Side-chain swaps in a nanobody against ferrous iron transport protein A

The starting design is a 114-residue nanobody that sits against the strands of ferrous iron transport protein A and an adjoining loop, using its framework as well as its CDR loops. All structures and binding outcomes here are computed, not measured. Residues are numbered sequentially along each chain, not by an antibody scheme.

Target: MRRRHRGGRRGHQHGHGKARDLYGACVGKQYTVEEVPATALLSCLGICPKSVVRKKYCYRMGGPVLLQVGSREVAVGKDIASQIIVREV

Starting design: QVQLQESGGGLVQAGGSLRLSCAASGSISSDIYMGWYRQAPGKQREFVAISLGSVEFPAGSVKGRFTISRDNAKNTVYLQMNSLEPEDTAVYYCNVEIGILVYWGQGTQVTVSA

Folding the sequences together gives this model.
């Protein structure tokens, strides 16, 4: 299957993109979380592997990332957001 | 068009406190993100703190010393700066973002003497 990639189908892997850090990911899109740094605070906020989050905003010049996680908004600092690995839904 | 009015800067000795304010006025037609940035001489402008209503996020370098708060009825954001250090010396800028539009205040000087 790589090999499971099929000659005419390439936009069909894991939400149409490669995994990347949340800080560098495009604003305005939904992402599935793949990896998080070990912290109980992120898990309590609903940010854990397989969660879906929407990146609503990124404050410029080192500011935090604003996420929609379910019904709540969550701000995540640059250092932590750079350690969260996501893939576009 | 949005106008920003900053106030509260000045000269203070190390260990002292200052409170900055920034009022946004004009045509405000959507949710408004407000925060503070600063720029020391010879440095790039850097994030200090934001307030998103129920969410307040200070930068790690000022956490525990600076507190951001907001009066939504007046569209005014405040920065309470305690335990000031000489390294906090900078021009502090109010930042307001409405949709894709970005507004900056003219800046207010904060100088912390040893």
């Amino acid at each position: 299957m790589r090999r499971r990639h099929r000659g005419g189908r390439r936009g069909h892997q894991h939400g149409h993109g490669k995994a990347r850090d949340l800080y560098g990911a495009c604003v305005g899109k939904q992402y599935t979380v793949e990896e998080v740094p070990a912290t109980a605070l992120l898990s309590c906020l609903g940010i854990c592997p397989k969660s879906v989050v929407r990146k609503k905003y990124c404050y410029r010049m080192g500011g935090p990332v604003l996420l929609q996680v379910g019904s709540r908004e969550v701000a995540v600092g640059k250092d932590i957001a750079s350690q969260i690995i996501v893939r576009e839904v | 068009q949005v106008q920003l009015q900053e106030s509260g800067g000045g000269l203070v000795q190390a260990g002292g406190s200052l409170r900055l304010s920034c009022a946004a006025s004009g045509s405000i037609s959507s949710d408004i993100y407000m925060g503070w940035y600063r720029q020391a001489p010879g440095k790039q402008r850097e994030f200090v703190a934001i307030s998103l209503g129920s969410v307040e996020f200070p930068a790690g370098s000022v956490k525990g010393r600076f507190t951001i708060s907001r009066d939504n009825a007046k569209n005014t954001v405040y920065l309470q700066m305690n335990s000031l250090e000489p390294e906090d010396t900078a021009v502090y800028y109010c930042n307001v973002e409405i949709g894709i539009l970005v507004y900056w205040g003219q800046g207010t000087q904060v100088t912390v003497s040893a």

The binder's framework residues Tyr37, Arg45, Phe47 and Trp104 surround the target's Arg60 and Met61, with Tyr37 and Phe47 hydrogen bonding to the loop's backbone. Binder Tyr33, Ile50 and Leu52 cover target Tyr59, while binder Phe57 lies across target Pro64 and Ala75 to Gly77. In CDR3, Glu97 hydrogen bonds to target Tyr57 and forms a salt bridge with Arg60. Every swap below is in the binder and is made on the best design so far.

The p.Met34Ser + p.Glu97Ile variant should bind less tightly than the starting design. It yields no reliable pose. Isoleucine cannot make Glu97's polar contacts with target Tyr57 and Arg60. Met34 only grazes target Tyr59, but this position usually faces the nanobody's core, so serine may weaken the fold. Either swap could be responsible.

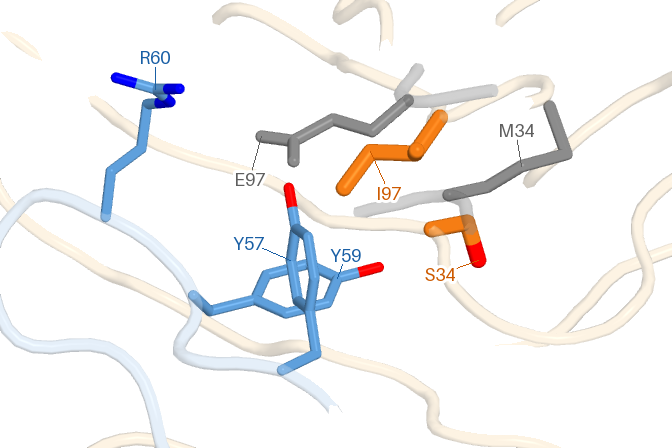
p.Glu97Ile + p.Met34Ser on the earlier pose beside target Tyr57, Tyr59 and Arg60, with old side chains gray, new ones orange and target residues blue. Only one of the repeated predictions is pictured each time, with dashes for its possible hydrogen bonds; a bond that most other predictions lack is treated as absent in the text.

p.Glu97Leu + p.Ile100Asp may render the binder far more potent at binding the target. Leu97 gives up the hydrogen bond and salt bridge but still packs on target Tyr57, so those polar contacts appear dispensable. Position 100 has no steady contact before or after. Binder Tyr33 leaves target Tyr59 and gains hydrogen bonds to Lys56 and Glu73, which may outweigh some lost framework packing on Met61. Both swaps are carried forward.

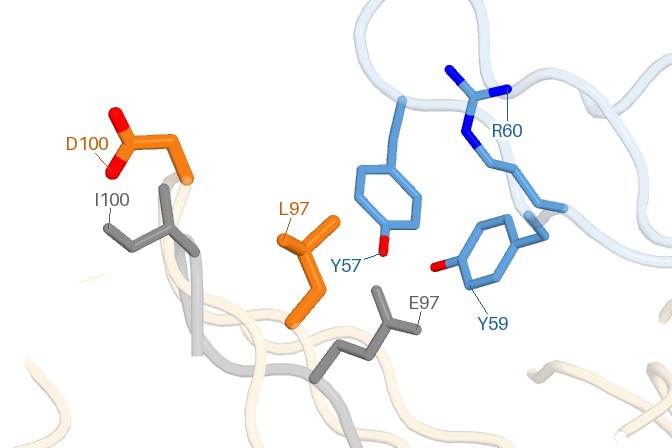
p.Glu97Leu + p.Ile100Asp with target Tyr57, Tyr59 and Arg60.

p.Ile50Lys + p.Leu52Phe makes for a far worse binder in the prediction. Ile50 had rested on target Tyr59 and Pro64, and Leu52 on Leu66 and Ala75. The variant has no dependable pose, but a charge and a larger ring are both plausible misfits on this largely nonpolar surface.

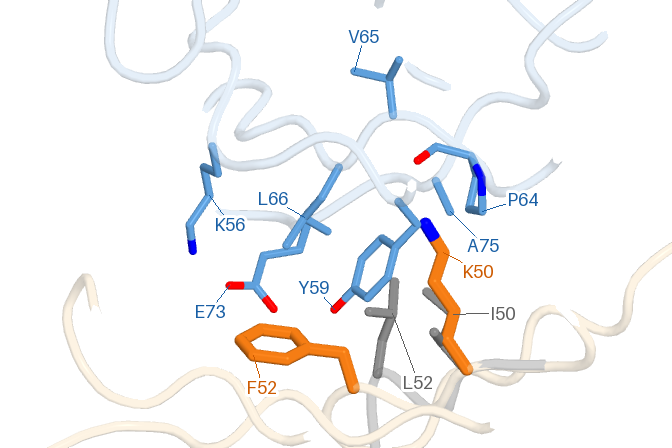
p.Leu52Phe + p.Ile50Lys on the earlier pose, with target Tyr59, Pro64, Leu66 and Ala75.

Modelled with the target, p.Tyr33Leu + p.Val102Thr is seemingly a much weaker binder. Leu33 loses the tyrosine's hydrogen bonds to target Lys56 and Glu73 and its packing on Leu66, and only brushes Tyr59. Thr102 loosens the valine's contact with target Tyr57. Binder Asp31 is no longer close to the like charge of Glu73, but that relief evidently does not compensate.

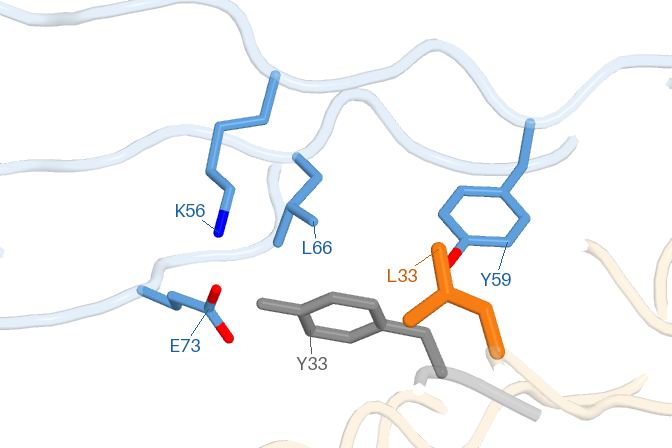
p.Tyr33Leu with target Lys56, Tyr59, Leu66 and Glu73.

The p.Phe57Ala + p.Asn95Trp variant should bind far less tightly than the best design so far. No convincing complex emerges. Alanine removes the ring covering target Pro64, Ala75 and Gly77, while tryptophan may crowd a site where the small Asn95 just reaches target Tyr59.

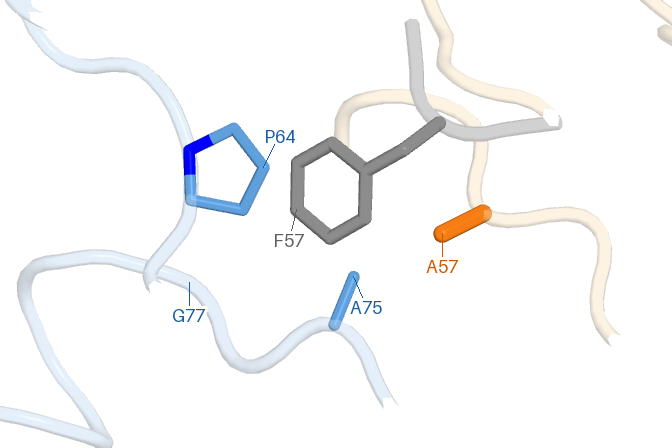
p.Phe57Ala with target Pro64, Ala75 and Gly77.

p.Ile50Tyr + p.Leu52Met may leave the binder much less potent. The pose is again unresolved. Both new side chains can pack on nonpolar surfaces, so shape may be the difficulty, particularly if tyrosine exceeds the space Ile50 fills beside target Tyr59 and Pro64.

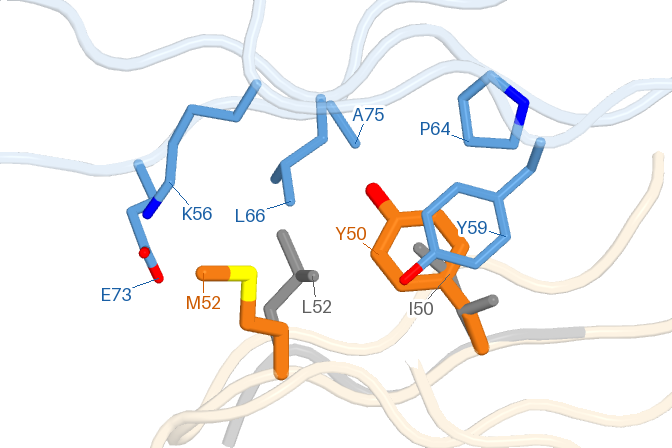
p.Ile50Tyr + p.Leu52Met on the earlier pose, with target Tyr59, Pro64, Leu66 and Ala75.

p.Phe57Trp + p.Val102Gln makes for an essentially unchanged binder by prediction. Trp57 covers target Pro64, Ala75 and Gly77 as phenylalanine does, suggesting that this patch accepts a larger flat ring. Gln102 trades packing on target Tyr57 for a hydrogen bond to it. Neither swap is kept.

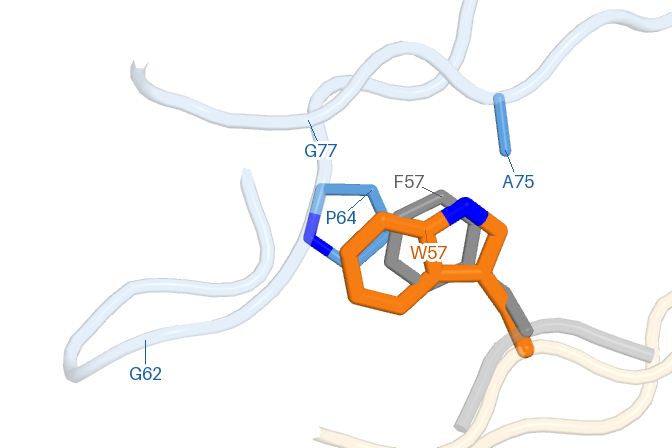
p.Phe57Trp with target Gly62, Pro64, Ala75 and Gly77.

In the modelled complex, p.Phe57Leu + p.Asn95Val appears much weaker, and its placement is uncertain. Leucine is hydrophobic but lacks the flat face that phenylalanine presents to target Pro64, Ala75 and Gly77. Valine also replaces a polar side chain near target Tyr59, and the two effects cannot be separated.

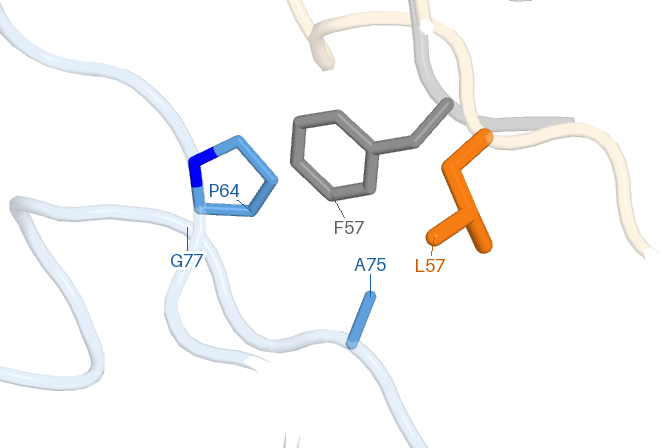
p.Phe57Leu with target Pro64, Ala75 and Gly77.

The p.Glu56Thr + p.Val102Leu variant should bind more tightly than the best design so far. Position 56 has no steady contact in either form, and Leu102 lightly touches target Tyr57 and Tyr59 where valine packed on Tyr57. Binder Tyr37 regains target Met61, while Phe47 loses Tyr59. These small shifts do not clearly explain the gain. Both swaps are retained.

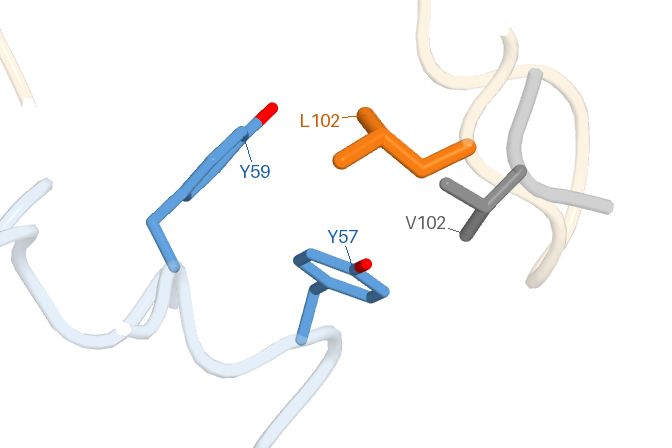
p.Val102Leu with target Tyr57 and Tyr59.

p.Tyr33Trp + p.Phe57Asn may lower the binder's potency. Trp33 keeps a hydrogen bond to target Glu73 and extends to Val74 and Ala75, but loses the bond to Lys56. Asn57 no longer reaches target Gly77, and binder Leu52 loses Leu66. The wider reach of tryptophan apparently does not offset these losses.

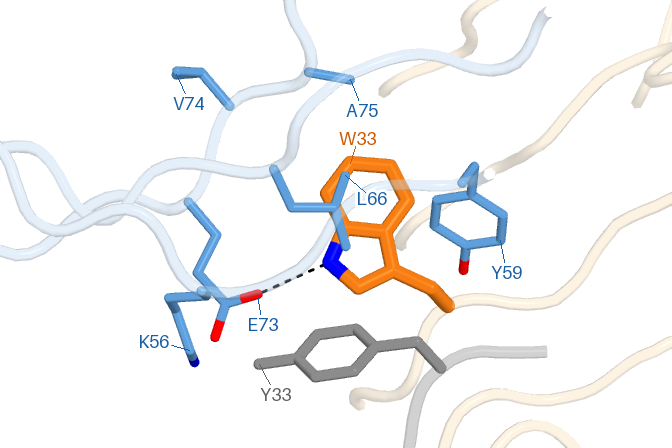
p.Tyr33Trp with target Lys56, Leu66, Glu73, Val74 and Ala75.

p.Ile50Thr + p.Leu52Gln is computed to make a far worse binder. Thr50 still packs on target Tyr59 and adds Pro64, but Gln52 leaves Leu66 and Ala75 and only skims Glu73. Binder Tyr33 loses its hold on Glu73, and Tyr37 its packing on Arg60. The more polar pair may disturb how its neighbors sit.

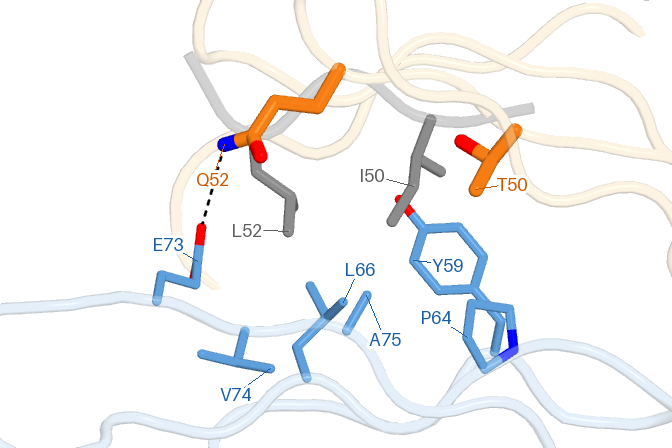
p.Ile50Thr + p.Leu52Gln with target Tyr59, Pro64, Leu66, Glu73 and Ala75.

Modelled on the target, p.Pro58Leu + p.Leu101Arg is seemingly a stronger binder. Neither position makes steady contact before or after, so any effect is probably indirect, perhaps through loop shape. Binder Phe47 and Leu97 gain packing on target Tyr59, while Tyr37 loses Met61 and Leu52 loses Leu66. Both swaps are carried forward.

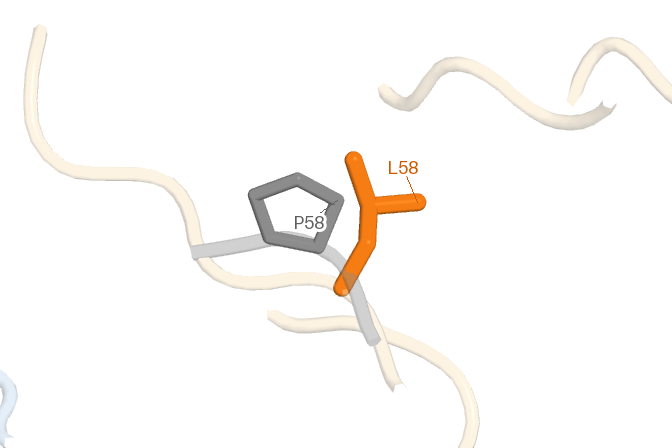
p.Pro58Leu, with no target residue close enough to be drawn.

The p.Leu52Lys + p.Asp100Val variant should bind much less tightly. Leu52 by now only grazes target Glu73, and lysine forms no salt bridge there or any other steady contact. Val100 packs on target Leu41, whereas aspartate lightly touched Tyr57. The pose shifts, and binder Tyr33 and Tyr37 lose packing on Glu73 and Arg60, so the new contact may come at the expense of the main interface.

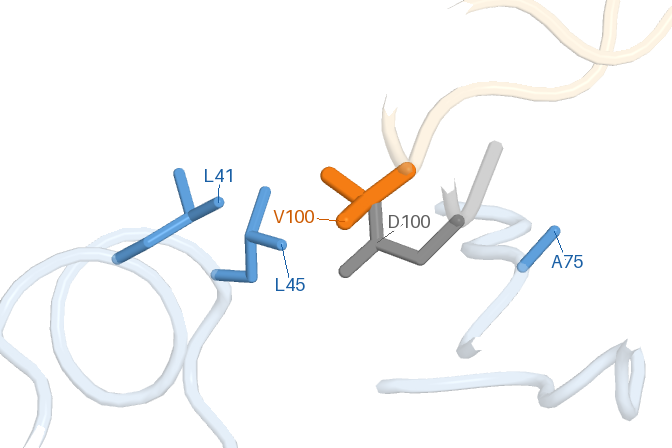
p.Asp100Val, with the old binder laid onto the new pose near target Leu41, Leu45 and Ala75.

p.Tyr33Arg + p.Phe57Lys may render the binder far less potent. No credible pose is found. Arginine could in principle pair with target Glu73, but the swaps replace the rings lying on Leu66 and Pro64 with flexible, charged chains that probably suit those surfaces poorly.

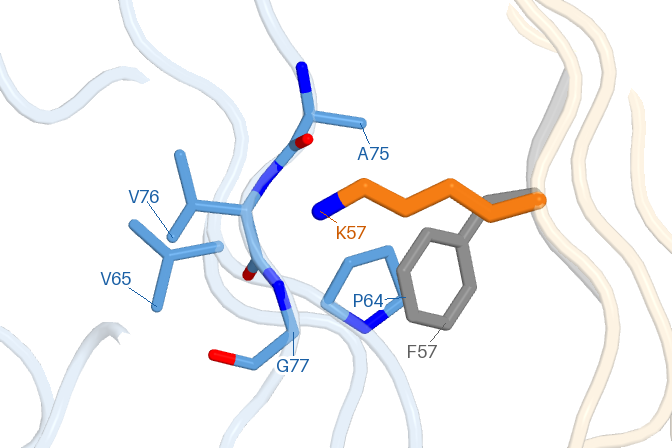
p.Phe57Lys on the earlier pose, with target Pro64, Ala75 and Gly77.

p.Val55Ile + p.Phe57Ser makes for a worse predicted binder. Ile55 packs on target Glu73, which valine only brushed, but Ser57 retains just Pro64 and uncovers Ala75 and Gly77. Binder Tyr33 and Tyr37 also lose packing on Glu73 and Arg60. The missing ring is a likely contributor.

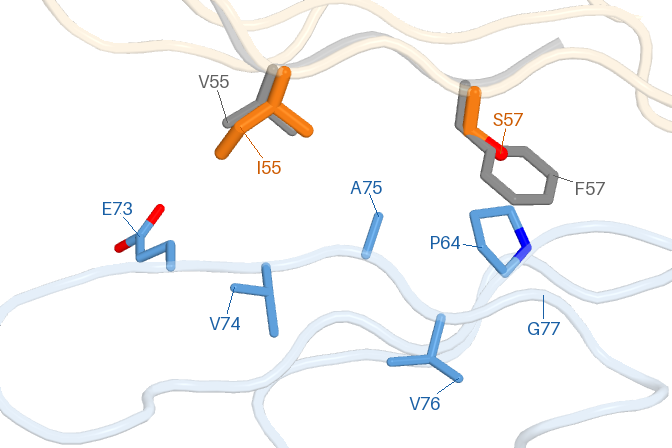
p.Phe57Ser + p.Val55Ile with target Pro64, Glu73, Ala75 and Gly77.

The modelled p.Phe57Tyr + p.Leu97Asn variant appears weaker. The new tyrosine preserves the contacts with target Pro64, Ala75 and Gly77, whereas Asn97 keeps target Tyr57 but loses Tyr59. Reduced nonpolar packing at position 97 is the likelier cause, despite binder Tyr33 regaining its hydrogen bond to Lys56 and the framework regaining packing on Met61.

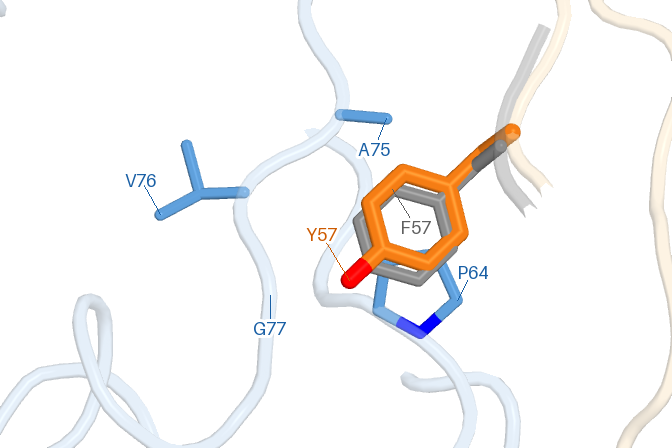
p.Phe57Tyr with target Pro64, Ala75, Val76 and Gly77.

The p.Tyr33Phe + p.Phe57Leu variant should bind less tightly than the best design so far. Phe33 still packs on target Leu66 and Glu73 but has no hydroxyl for the hydrogen bond. Leu57 reaches only Pro64. The framework gains contact with target Met61 while losing packing on Arg60 and Tyr59, so both swaps and the resettling may contribute.

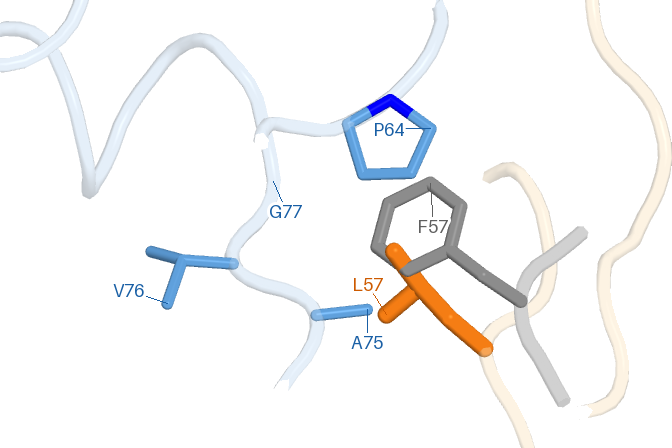
p.Phe57Leu with target Pro64, Ala75, Val76 and Gly77.

p.Leu52Gly + p.Phe57Tyr may render the binder more potent. Glycine gives up only a glancing contact with target Glu73, and the tyrosine maintains coverage of Pro64, Ala75 and Gly77. Binder Val55 now packs on Glu73, perhaps because glycine lets CDR2 settle closer. Neither swap is tested alone, and both are kept.

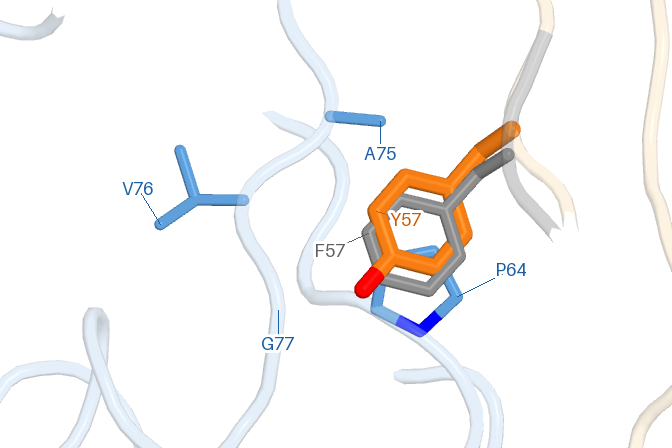
p.Phe57Tyr with target Pro64, Ala75, Val76 and Gly77.

This last variant is the best overall, with a confidently modelled interface and far stronger predicted binding than the start. It carries p.Leu52Gly + p.Glu56Thr + p.Phe57Tyr + p.Pro58Leu + p.Glu97Leu + p.Ile100Asp + p.Leu101Arg + p.Val102Leu.

Final design: QVQLQESGGGLVQAGGSLRLSCAASGSISSDIYMGWYRQAPGKQREFVAISGGSVTYLAGSVKGRFTISRDNAKNTVYLQMNSLEPEDTAVYYCNVLIGDRLYWGQGTQVTVSA

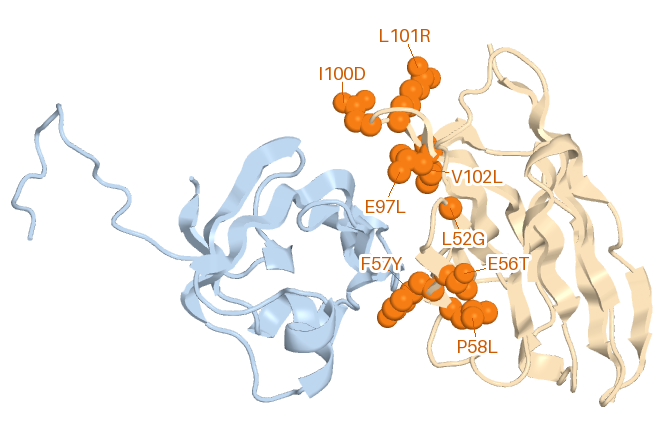
The final complex, with the target pale blue, the binder pale orange and side chains that differ from the start as orange spheres.

For this target, the predictions favor an aromatic ring at binder position 57, spanning target Pro64, Ala75 and Gly77, and tyrosine at 33, packing on Leu66 and hydrogen bonding to Glu73. They favor leucine at 97 against target Tyr57 and Tyr59, isoleucine at 50 on Tyr59, and valine at 55 beside Glu73 and Val74. Framework Tyr37 and Phe47 hold the backbone of target Arg60 and Met61, though neither is varied here. Position 52 can do without a side chain in the final setting. The predictions disfavor nonaromatic residues at 57, charges at 33, 50 or 52, and replacement of Ile50 or Asn95. Because every variant pairs two swaps, these preferences are inferences rather than isolated effects.